Substitutions in a nanobody against ribonuclease HII

The target is the RNase H type-2 domain of ribonuclease HII from Clostridium botulinum, an enzyme that cleaves RNA paired with DNA. The site consists of helices and loops, mostly near the domain's C-terminal end, and the binder is a nanobody of 117 residues. Nothing here has been made or assayed: all structures and outcomes are computed.

Target sequence: YLIAGVDEVGRGPLAGPIVAAAVVLDLNVEEMQRIFNIKDSKKLSEKKREELDIIIREKAISYNIALVDNKTIDERGISWSNNEVLKRAVEGLKVKPDLVLSDGYAVKNLNIRNEFIIKGDSKSISIASSSIIAKVYRDNMMKEYSKGLNMYGFNHNAGYGTEEHVQAIKKYGPSKIHRMSFLTNIL

Starting nanobody: QLQLVESGGGLVQAGGSLRLSCTASGSSDMMGWFRQGPGKEREFVAYISWSGSSTYYADSVKGRFTISRDNAKNTLYLQMNSLKSEDTAVYYCAAPSNEESLLFDVWGKGTRVTVSS

Predicted starting complex, target first:
């Protein structure tokens, strides 16, 4: 009986994609102890999160990462894009789970049994692991964008609407990776 | 490479109107207007997508300025109404140099707008 966790990151940023990861775990006791601090997953240092990302991806039976880009978010809206990215993350798993656990709400139109867990990233190792993978992936994407788009602060704000980021948008205009539909209340 | 040429600048009284044009040597999937006032840093003014369906304005010009484009003529426009002395600046047309560019990295020479009180 295989259980997948699924979680997304990047619902709120002004730039970049929304990203989701799905993961199927079958960890022995020793490996679970290495990932044991689930309730601190949101407050992990960047370095610790990157370390856990490597361990999780090495030990997972299967994992998948999906994204929905800023252009699609503008065309279809954030709610549709959030559900779509979660669905794509699950459906791209090479090893099919019997149950999918999602954080806080159900994934609509999923062809696999789904149950949600309130505060699931602090209660389910599968959801917490998915959250870690998704966050590391998205943060790395935003750091790569920062190399060519250094004026927006993506290397430390990951596209979120910090004061620095908003001021840069006002000064330099939006880039091609900005979510134009999110900017109507800020510009 | 993409070339941008602005025109339509001049002297205008406060409260007046002026229309700027920018002719491009090719198409671009987004275009914008920027300006630089005397002794000030360059600032964003307005943005328009290829289709014209997405437009965005700096707070300082909302309700007074209108960006538009004519893709058949490869021309960008800025209609400036209710002009104020603080609108005095050199106005620049900008666009990404190619489909791979993520920024406004090609600029025209600019056209000067002076608003007298």
């Amino acid at each position: 009986y295989l259980i997948a966790g699924v979680d997304e990151v990047g619902r709120g940023p002004l730039a970049g994609p929304i990203v989701a990861a799905a993961v199927v775990l079958d960890l022995n006791v020793e490996e679970m102890q290495r990932i044991f601090n689930i309730k601190d997953s949101k407050k992990l240092s960047e370095k610790k999160r990157e370390e856990l990302d490597i361990i999780i991806r090495e030990k997972a039976i299967s994992y998948n990462i999906a994204l929905v880009d800023n252009k699609t978010i503008d065309e279809r809206g954030i709610s549709w894009s959030n559900n779509e990215v979660l669905k794509r993350a699950v459906e791209g798993l090479k090893v099919k789970p019997d149950l999918v656990l999602s954080d806080g709400y159900a994934v609509k139109n999923l062809n696999i049994r789904n149950e949600f867990i309130i505060k699931g990233d602090s209660k389910s190792i599968s959801i917490a692991s998915s959250s870690i993978i998704a966050k590391v992936y998205r943060d790395n994407m935003m750091k790569e964008y920062s190399k060519g788009l250094n004026m927006y602060g993506f290397n430390h704000n990951a596209g979120y609407g910090t004061e620095e980021h908003v001021q840069a948008i006002k000064k330099y205009g939006p880039s091609k990776i900005h979510r134009m539909s999110f900017l109507t209340n800020i510009l | 490479q993409l070339q941008l040429v602005e025109s339509g600048g001049g002297l205008v009284q406060a409260g007046g109107s002026l229309r700027l044009s920018c002719t491009a040597s090719g198409s671009s999937d987004m275009m914008g207007w920027f300006r630089q006032g005397p002794g000030k840093e360059r600032e964003f003014v307005a943005y328009i997508s290829w289709s014209g369906s997405s437009t965005y304005y700096a707070d300082s010009v909302k309700g007074r300025f209108t960006i538009s484009r004519d893709n058949a003529k490869n021309t960008l426009y800025l209609q400036m109404n209710s002009l104020k002395s603080e609108d005095t600046a050199v106005y620049y047309c900008a666009a990404p140099s190619n489909e791979e560019s993520l920024l406004f990295d090609v600029w025209g020479k600019g056209t000067r707008v002076t608003v007298s009180s």

Numbering runs sequentially along each chain, without an antibody scheme. At the start, binder Leu102 lies against target Tyr145, Leu149 and Lys176, while binder Phe44, Tyr47 and Tyr56 reach parts of the target between Lys170 and Leu187. Every substitution is in the binder, and each mutant is compared with the parent, the best design so far.

1. Q: Binder Met30 rests on target Ser175 and Lys176, while binder Ser54 has no lasting contact. What do M30R and S54Y do? A: Predicted binding is improved, and this mutant becomes the parent. Arg30 still touches target Lys176, and Tyr54 lies against target Asp74, Met180 and Ser181, hydrogen-bonding to the Asp74 backbone. Binder Asp29 switches its salt bridge from target Lys176 to Lys71. The ring plausibly fills space that serine cannot reach, though neither substitution is tested alone.

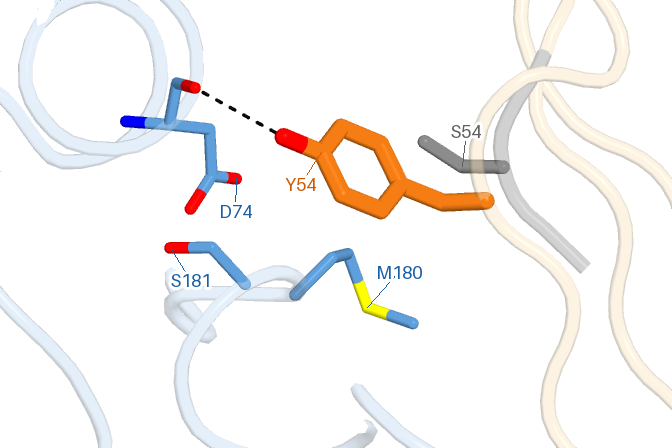
S54Y beside target Asp74, Met180 and Ser181, with the old side chain gray, the new one orange and target residues blue. Each close-up shows one of several predicted models, with close polar atoms joined by dashes; the text follows the consensus of the predictions, so the two can differ.

2. Q: What follows from Y47S, T55Q and L102W? Tyr47 covers target Pro174 and Met180, Thr55 grazes target Thr184, and Leu102 sits among target Tyr145, Leu149 and Lys176. A: The mutant ranks far worse, so the parent stays. It cannot be placed reliably on the target. Losing a ring at 47 or crowding the space at 102 could be responsible, but the effects cannot be separated.

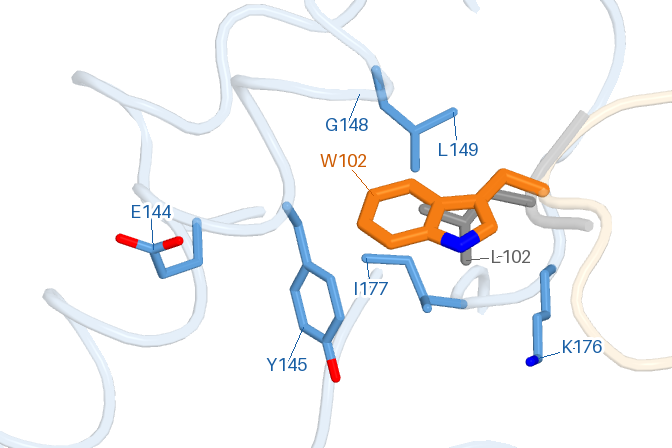
L102W among target residues including Tyr145, Leu149 and Lys176.

3. Q: Tyr54 spans target Asp74, Met180 and Ser181, the Glu99 backbone hydrogen-bonds to target Lys176, and Leu103 meets target Leu149 and Met151. How do Y54I, E99S and L103I fare? A: Predicted binding is essentially unchanged, and the parent stays. Ile54 keeps only target Met180, and Ile103 just brushes target Leu149. Ser99 retains the bond, as suits a backbone interaction. A new salt bridge from binder Glu100 to target Lys176 may offset the lost packing.

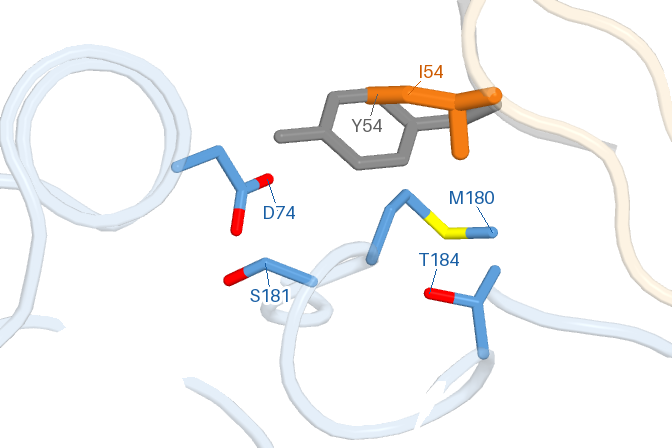
Y54I with target Asp74, Met180, Ser181 and Thr184.

4. Q: What about R30W, Y54S and E100D? Arg30 leans on target Lys176, which binder Glu100 only skims, and Tyr54 reaches target Asp74, Met180 and Ser181. A: This is a far poorer predicted binder and is dropped. No dependable complex emerges to explain why. The starting design also has Ser54, so the bulky Trp30 is a reasonable suspect, though an unproven one.

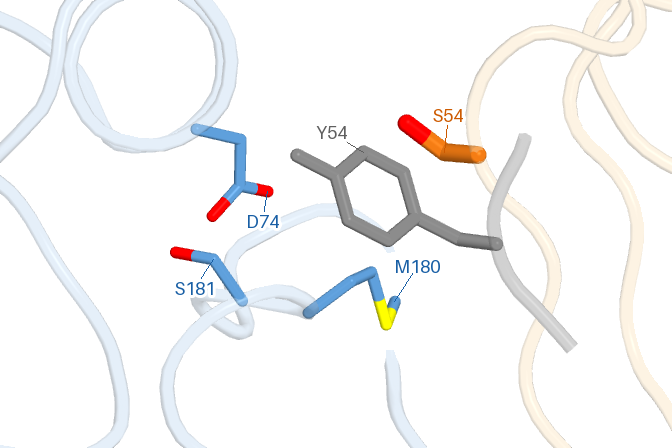
Y54S with target Asp74, Met180 and Ser181.

5. Q: Asn98 has no persistent contact in this parent, and Glu99 holds target Lys176 through its backbone. What comes of N98D and E99D? A: They are predicted to be harmless, but are not adopted. Asp98 stays unengaged and Asp99 keeps the bond. Binder Glu100 gains a salt bridge to target Lys176 as binder Asp29 loses its bridge to target Lys71, perhaps an even trade.

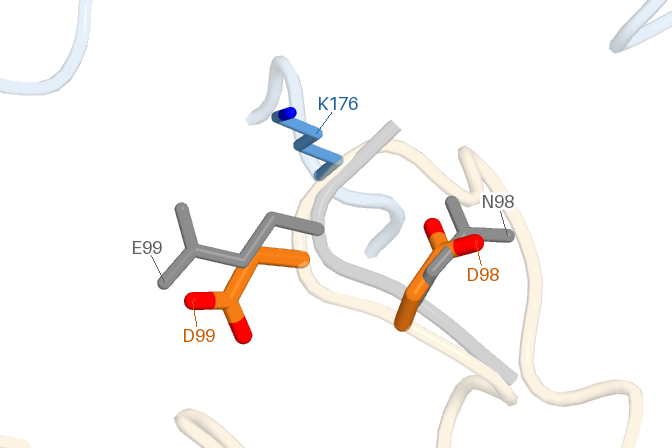
E99D and N98D with target Lys176.

6. Q: Glu100 skims target Lys176, and Leu103 rests on target Leu149 and Met151. Where do E100N and L103R leave the design? A: It ranks slightly better, and both substitutions enter the parent. Asn100 still skims the lysine, Arg103 lightly touches target Gly148, Leu149 and Met151, and binder Asp29 loses its bridge to target Lys71. These contacts do not explain the small gain.

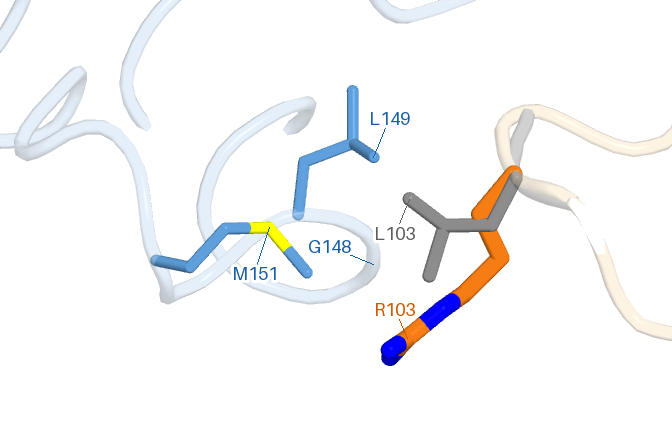
L103R beside target Gly148, Leu149 and Met151.

7. Q: What happens with N100Y and F104L, where the old residues merely graze target Lys176 and Pro174, respectively? A: The mutant ranks about level with the parent, which stays. Tyr100 engages the lysine no more than asparagine does, and Leu104 has no regular target partner. Both side chains seem peripheral.

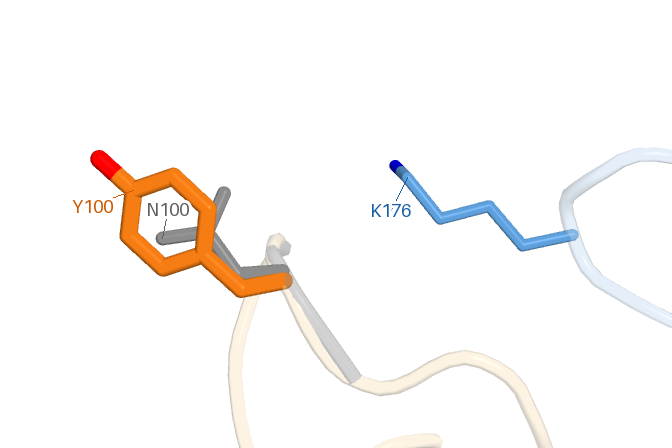
N100Y near target Lys176.

8. Q: Tyr47 covers target Pro174 and Met180, and the Glu99 backbone bonds to target Lys176. How do Y47F and E99D compare? A: Predicted binding is slightly reduced, and the pair is set aside. Both new residues keep those contacts, but binder Phe44 shifts from target Pro174 toward Lys170 and Lys171, and binder Tyr54 loses target Asp74. The Tyr47 hydroxyl may help seat this face of the nanobody.

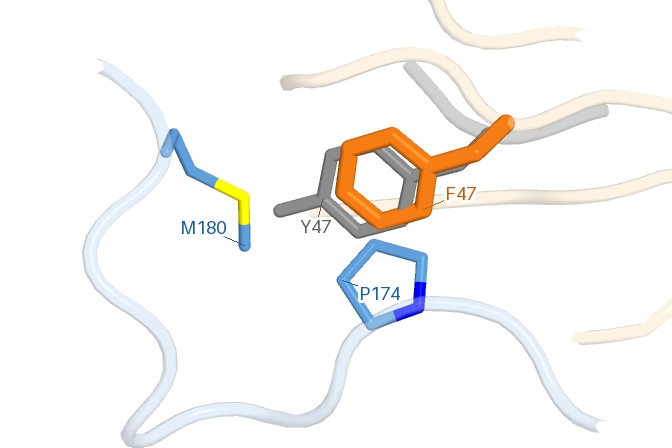
Y47F against target Pro174 and Met180.

9. Q: Suppose Y47F comes with W50V and P96A? Tyr47 lies on target Pro174 and Met180, while binder Trp50 and Pro96 lack stable contacts. A: The mutant underperforms in silico and is not kept. Phe47 holds the same partners, Val50 and Ala96 gain none, and binder Tyr56 leaves target Ile169 and Pro174. The cost may be indirect, perhaps through a loop loosened by losing proline.

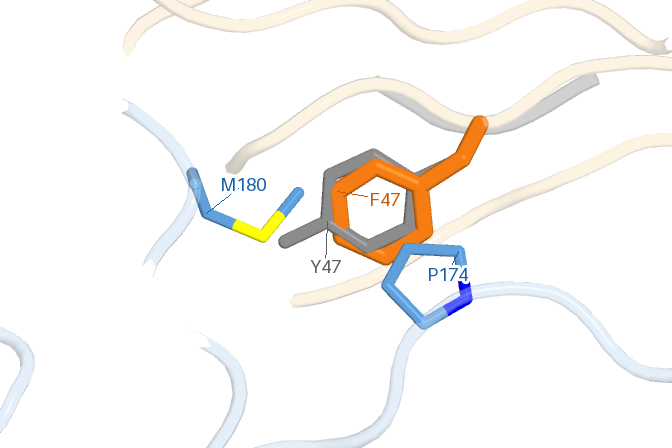
Y47F with target Pro174 and Met180.

10. Q: What of P96A with E99D, given that Pro96 has no steady partner and Glu99 bonds to target Lys176 by its backbone? A: This is probably a poorer predicted binder, so the parent stands. Ala96 remains unengaged, Asp99 keeps the bond, and binder Asp29 regains its bridge to target Lys71. The contacts show no cause, although both P96A mutants fit a role for proline in shaping the loop.

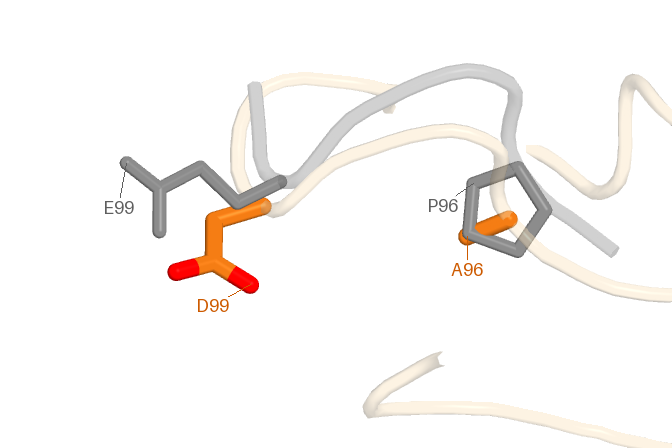
E99D and P96A, with no target residue near enough to draw.

11. Q: Tyr54 touches target Asp74, Met180 and Ser181, and Glu99 has its backbone bond to target Lys176. What results from Y54I with E99D? A: Predicted binding is about the same, and the parent is retained. Asp99 keeps the bond, while Ile54 reaches only target Met180. Gains elsewhere may compensate, including a backbone hydrogen bond between binder Phe44 and target Lys170.

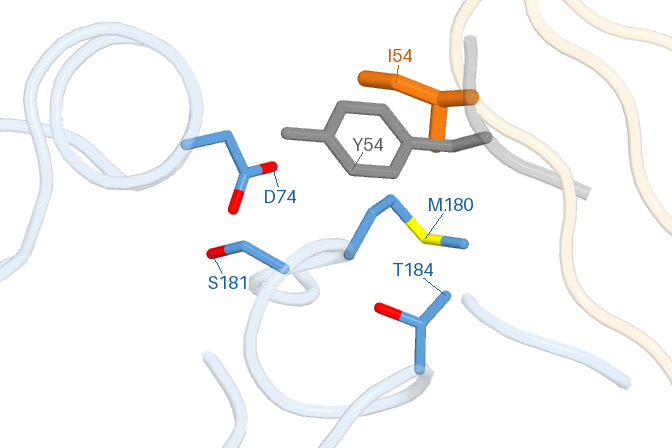
Y54I near target Asp74, Met180, Ser181 and Thr184.

12. Q: How do W50V, E99D and F104L behave together? Trp50 has no lasting contact, Glu99 bonds to target Lys176, and Phe104 brushes target Pro174. A: The mutant outperforms the parent in silico and replaces it. Asp99 keeps the backbone bond, Val50 and Leu104 have no stable partners, and binder Arg103 settles onto target Leu149. Smaller side chains may let the loop sit differently. Each substitution has appeared in a mutant that brought no gain, so the combination may matter.

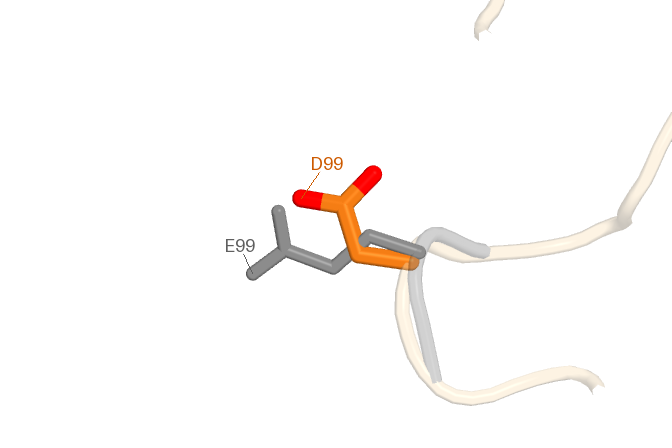
E99D, with no target residue within drawing distance.

13. Q: In this parent, Tyr54 still meets target Asp74, Met180 and Ser181, and Asn100 grazes target Lys176. What do Y54I and N100G bring? A: Predicted binding is reduced, and neither is kept. Ile54 retains only target Met180, Gly100 still grazes the lysine, and binder Leu102 and Arg103 lose packing on target Gly148 and Leu149, respectively. Since earlier mutants tolerate Ile54, glycine's flexibility or the changed parent may contribute.

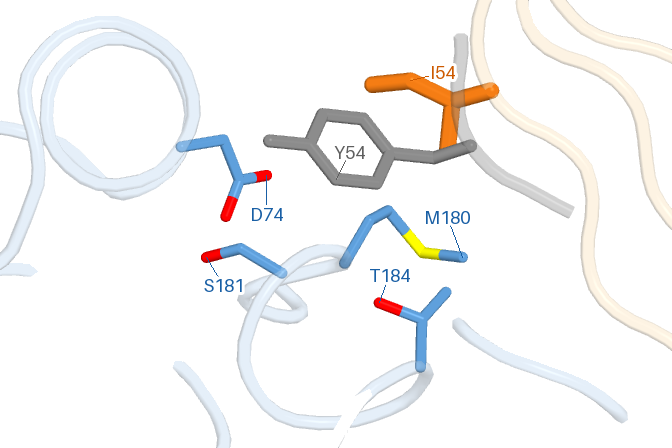
Y54I alongside target Asp74, Met180, Ser181 and Thr184.

14. Q: Arg30 touches target Lys176, and Tyr54 target Asp74, Met180 and Ser181. What if R30M and Y54S restore the starting residues? A: The reversal ranks worse, and the parent stays. Met30 regains target Ser175 and binder Asp29 again bridges to target Lys176, but Ser54 touches only target Met180. This mirrors the first mutant and again suggests that tyrosine's reach is useful.

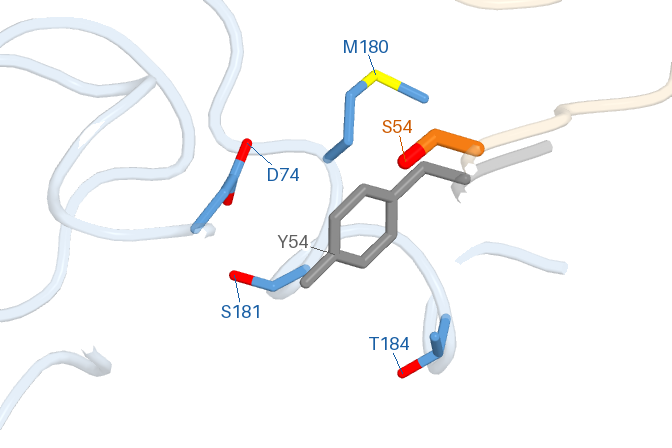
Y54S near target Asp74, Met180, Ser181 and Thr184.

15. Q: What is the effect of Y54I, N100D and R103L? Tyr54 occupies its patch by target Asp74, Asn100 skims target Lys176, and Arg103 lies on target Leu149 and Met151. A: The set is predicted to be harmful and is dropped. Leu103 and Asp100 keep their predecessors' contacts, but Ile54 holds only target Met180, and binder Leu102 loses target Gly148. Thinner packing may be the cause, though no single substitution can be blamed.

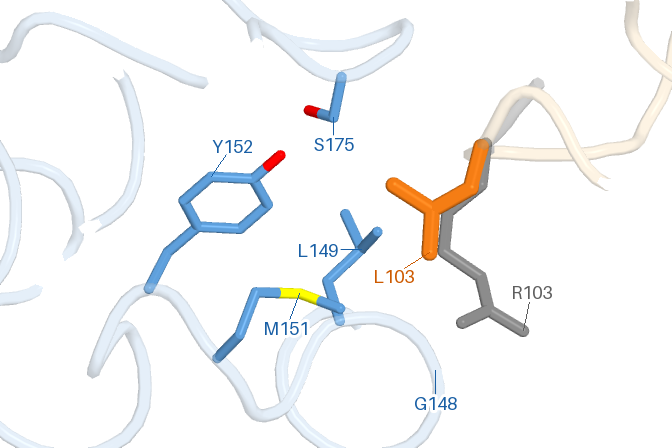
R103L among target residues including Gly148, Leu149 and Met151.

16. Q: Arg30 meets target Lys176, Tyr54 hydrogen-bonds to target Asp74, and Arg103 covers target Leu149 and Met151. How do R30Q, Y54F and R103F rank? A: Far worse, so the parent remains. The new side chains preserve the packing, and Phe103 adds target Gly148. However, Phe54 has no hydroxyl for the hydrogen bond, and binder Leu102 loses its backbone bond to target Lys176. Nonpolar contact apparently cannot replace these bonds, though removing both arginines may also matter.

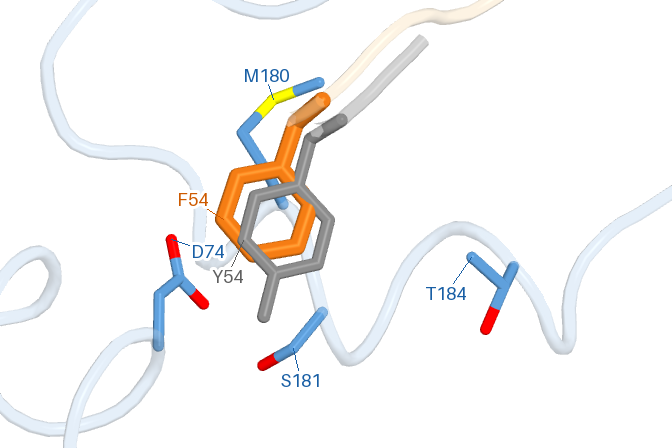
Y54F beside target Asp74, Met180, Ser181 and Thr184.

17. Q: With Tyr54 on target Asp74, Met180 and Ser181, and Asn100 just reaching target Lys176, what do Y54S and N100L do? A: They give a poorer predicted binder, and the parent stands. Ser54 keeps only target Met180, Leu100 stays marginal, and binder Asp59 loses its salt bridge to target Lys170. The missing tyrosine is a likely contributor.

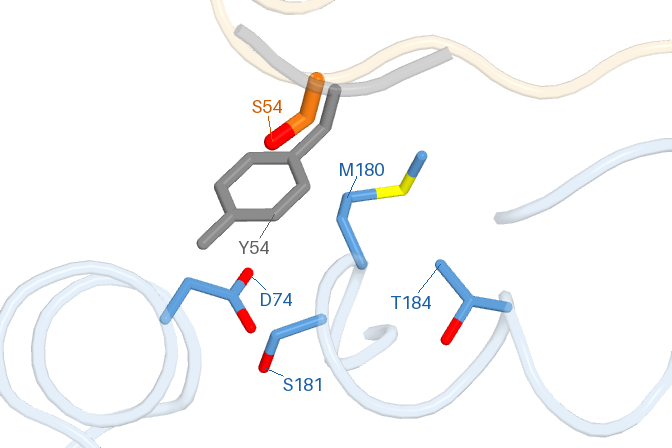
Y54S alongside target Asp74, Met180, Ser181 and Thr184.

The best design is mutant 12, carrying M30R, W50V, S54Y, E99D, E100N, L103R and F104L. It ranks far better than the start, and its predicted interface is moderately confident.

Final nanobody: QLQLVESGGGLVQAGGSLRLSCTASGSSDRMGWFRQGPGKEREFVAYISVSGSYTYYADSVKGRFTISRDNAKNTLYLQMNSLKSEDTAVYYCAAPSNDNSLRLDVWGKGTRVTVSS

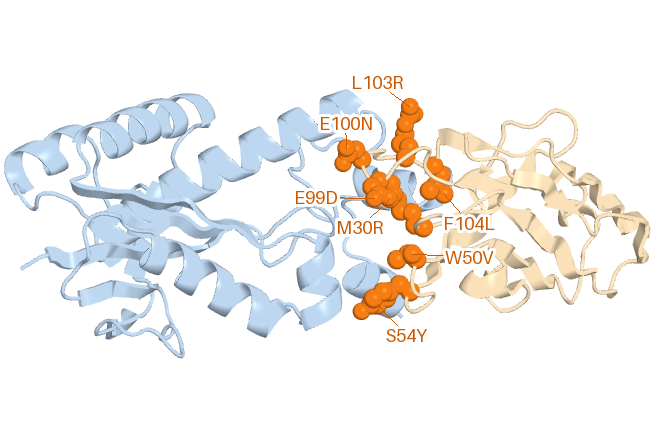
The final complex, with the target pale blue, the binder pale orange and side chains that differ from the start as orange spheres.

The predictions favor a binder that presents an aromatic face to this target. Binder Phe44, Tyr47 and Tyr56 gather around target Pro174, while binder Tyr54 covers target Met180 and Ser181 and hydrogen-bonds to the backbone of target Asp74. Tyrosine offers both reach and a hydroxyl at 54, although it is never varied alone and isoleucine is sometimes tolerated. Binder Asp59 supplies an acidic partner for target Lys170.

The other modelled anchor is target Lys176, held by the backbones of binder residues 99 and 102 and flanked by the long side chain of binder Arg30. The bond from 99 survives with glutamate, aspartate or serine. The favored design sets leucine at 102 against target Tyr145, Gly148 and Leu149, and arginine at 103 along target Leu149 and Met151, with smaller side chains at binder positions 50 and 104 favored only in combination.

The predictions argue against serine or phenylalanine at binder positions 47 and 54, tryptophan at 30 or 102, and probably the loss of Pro96, though each warning rests on mutants with several substitutions.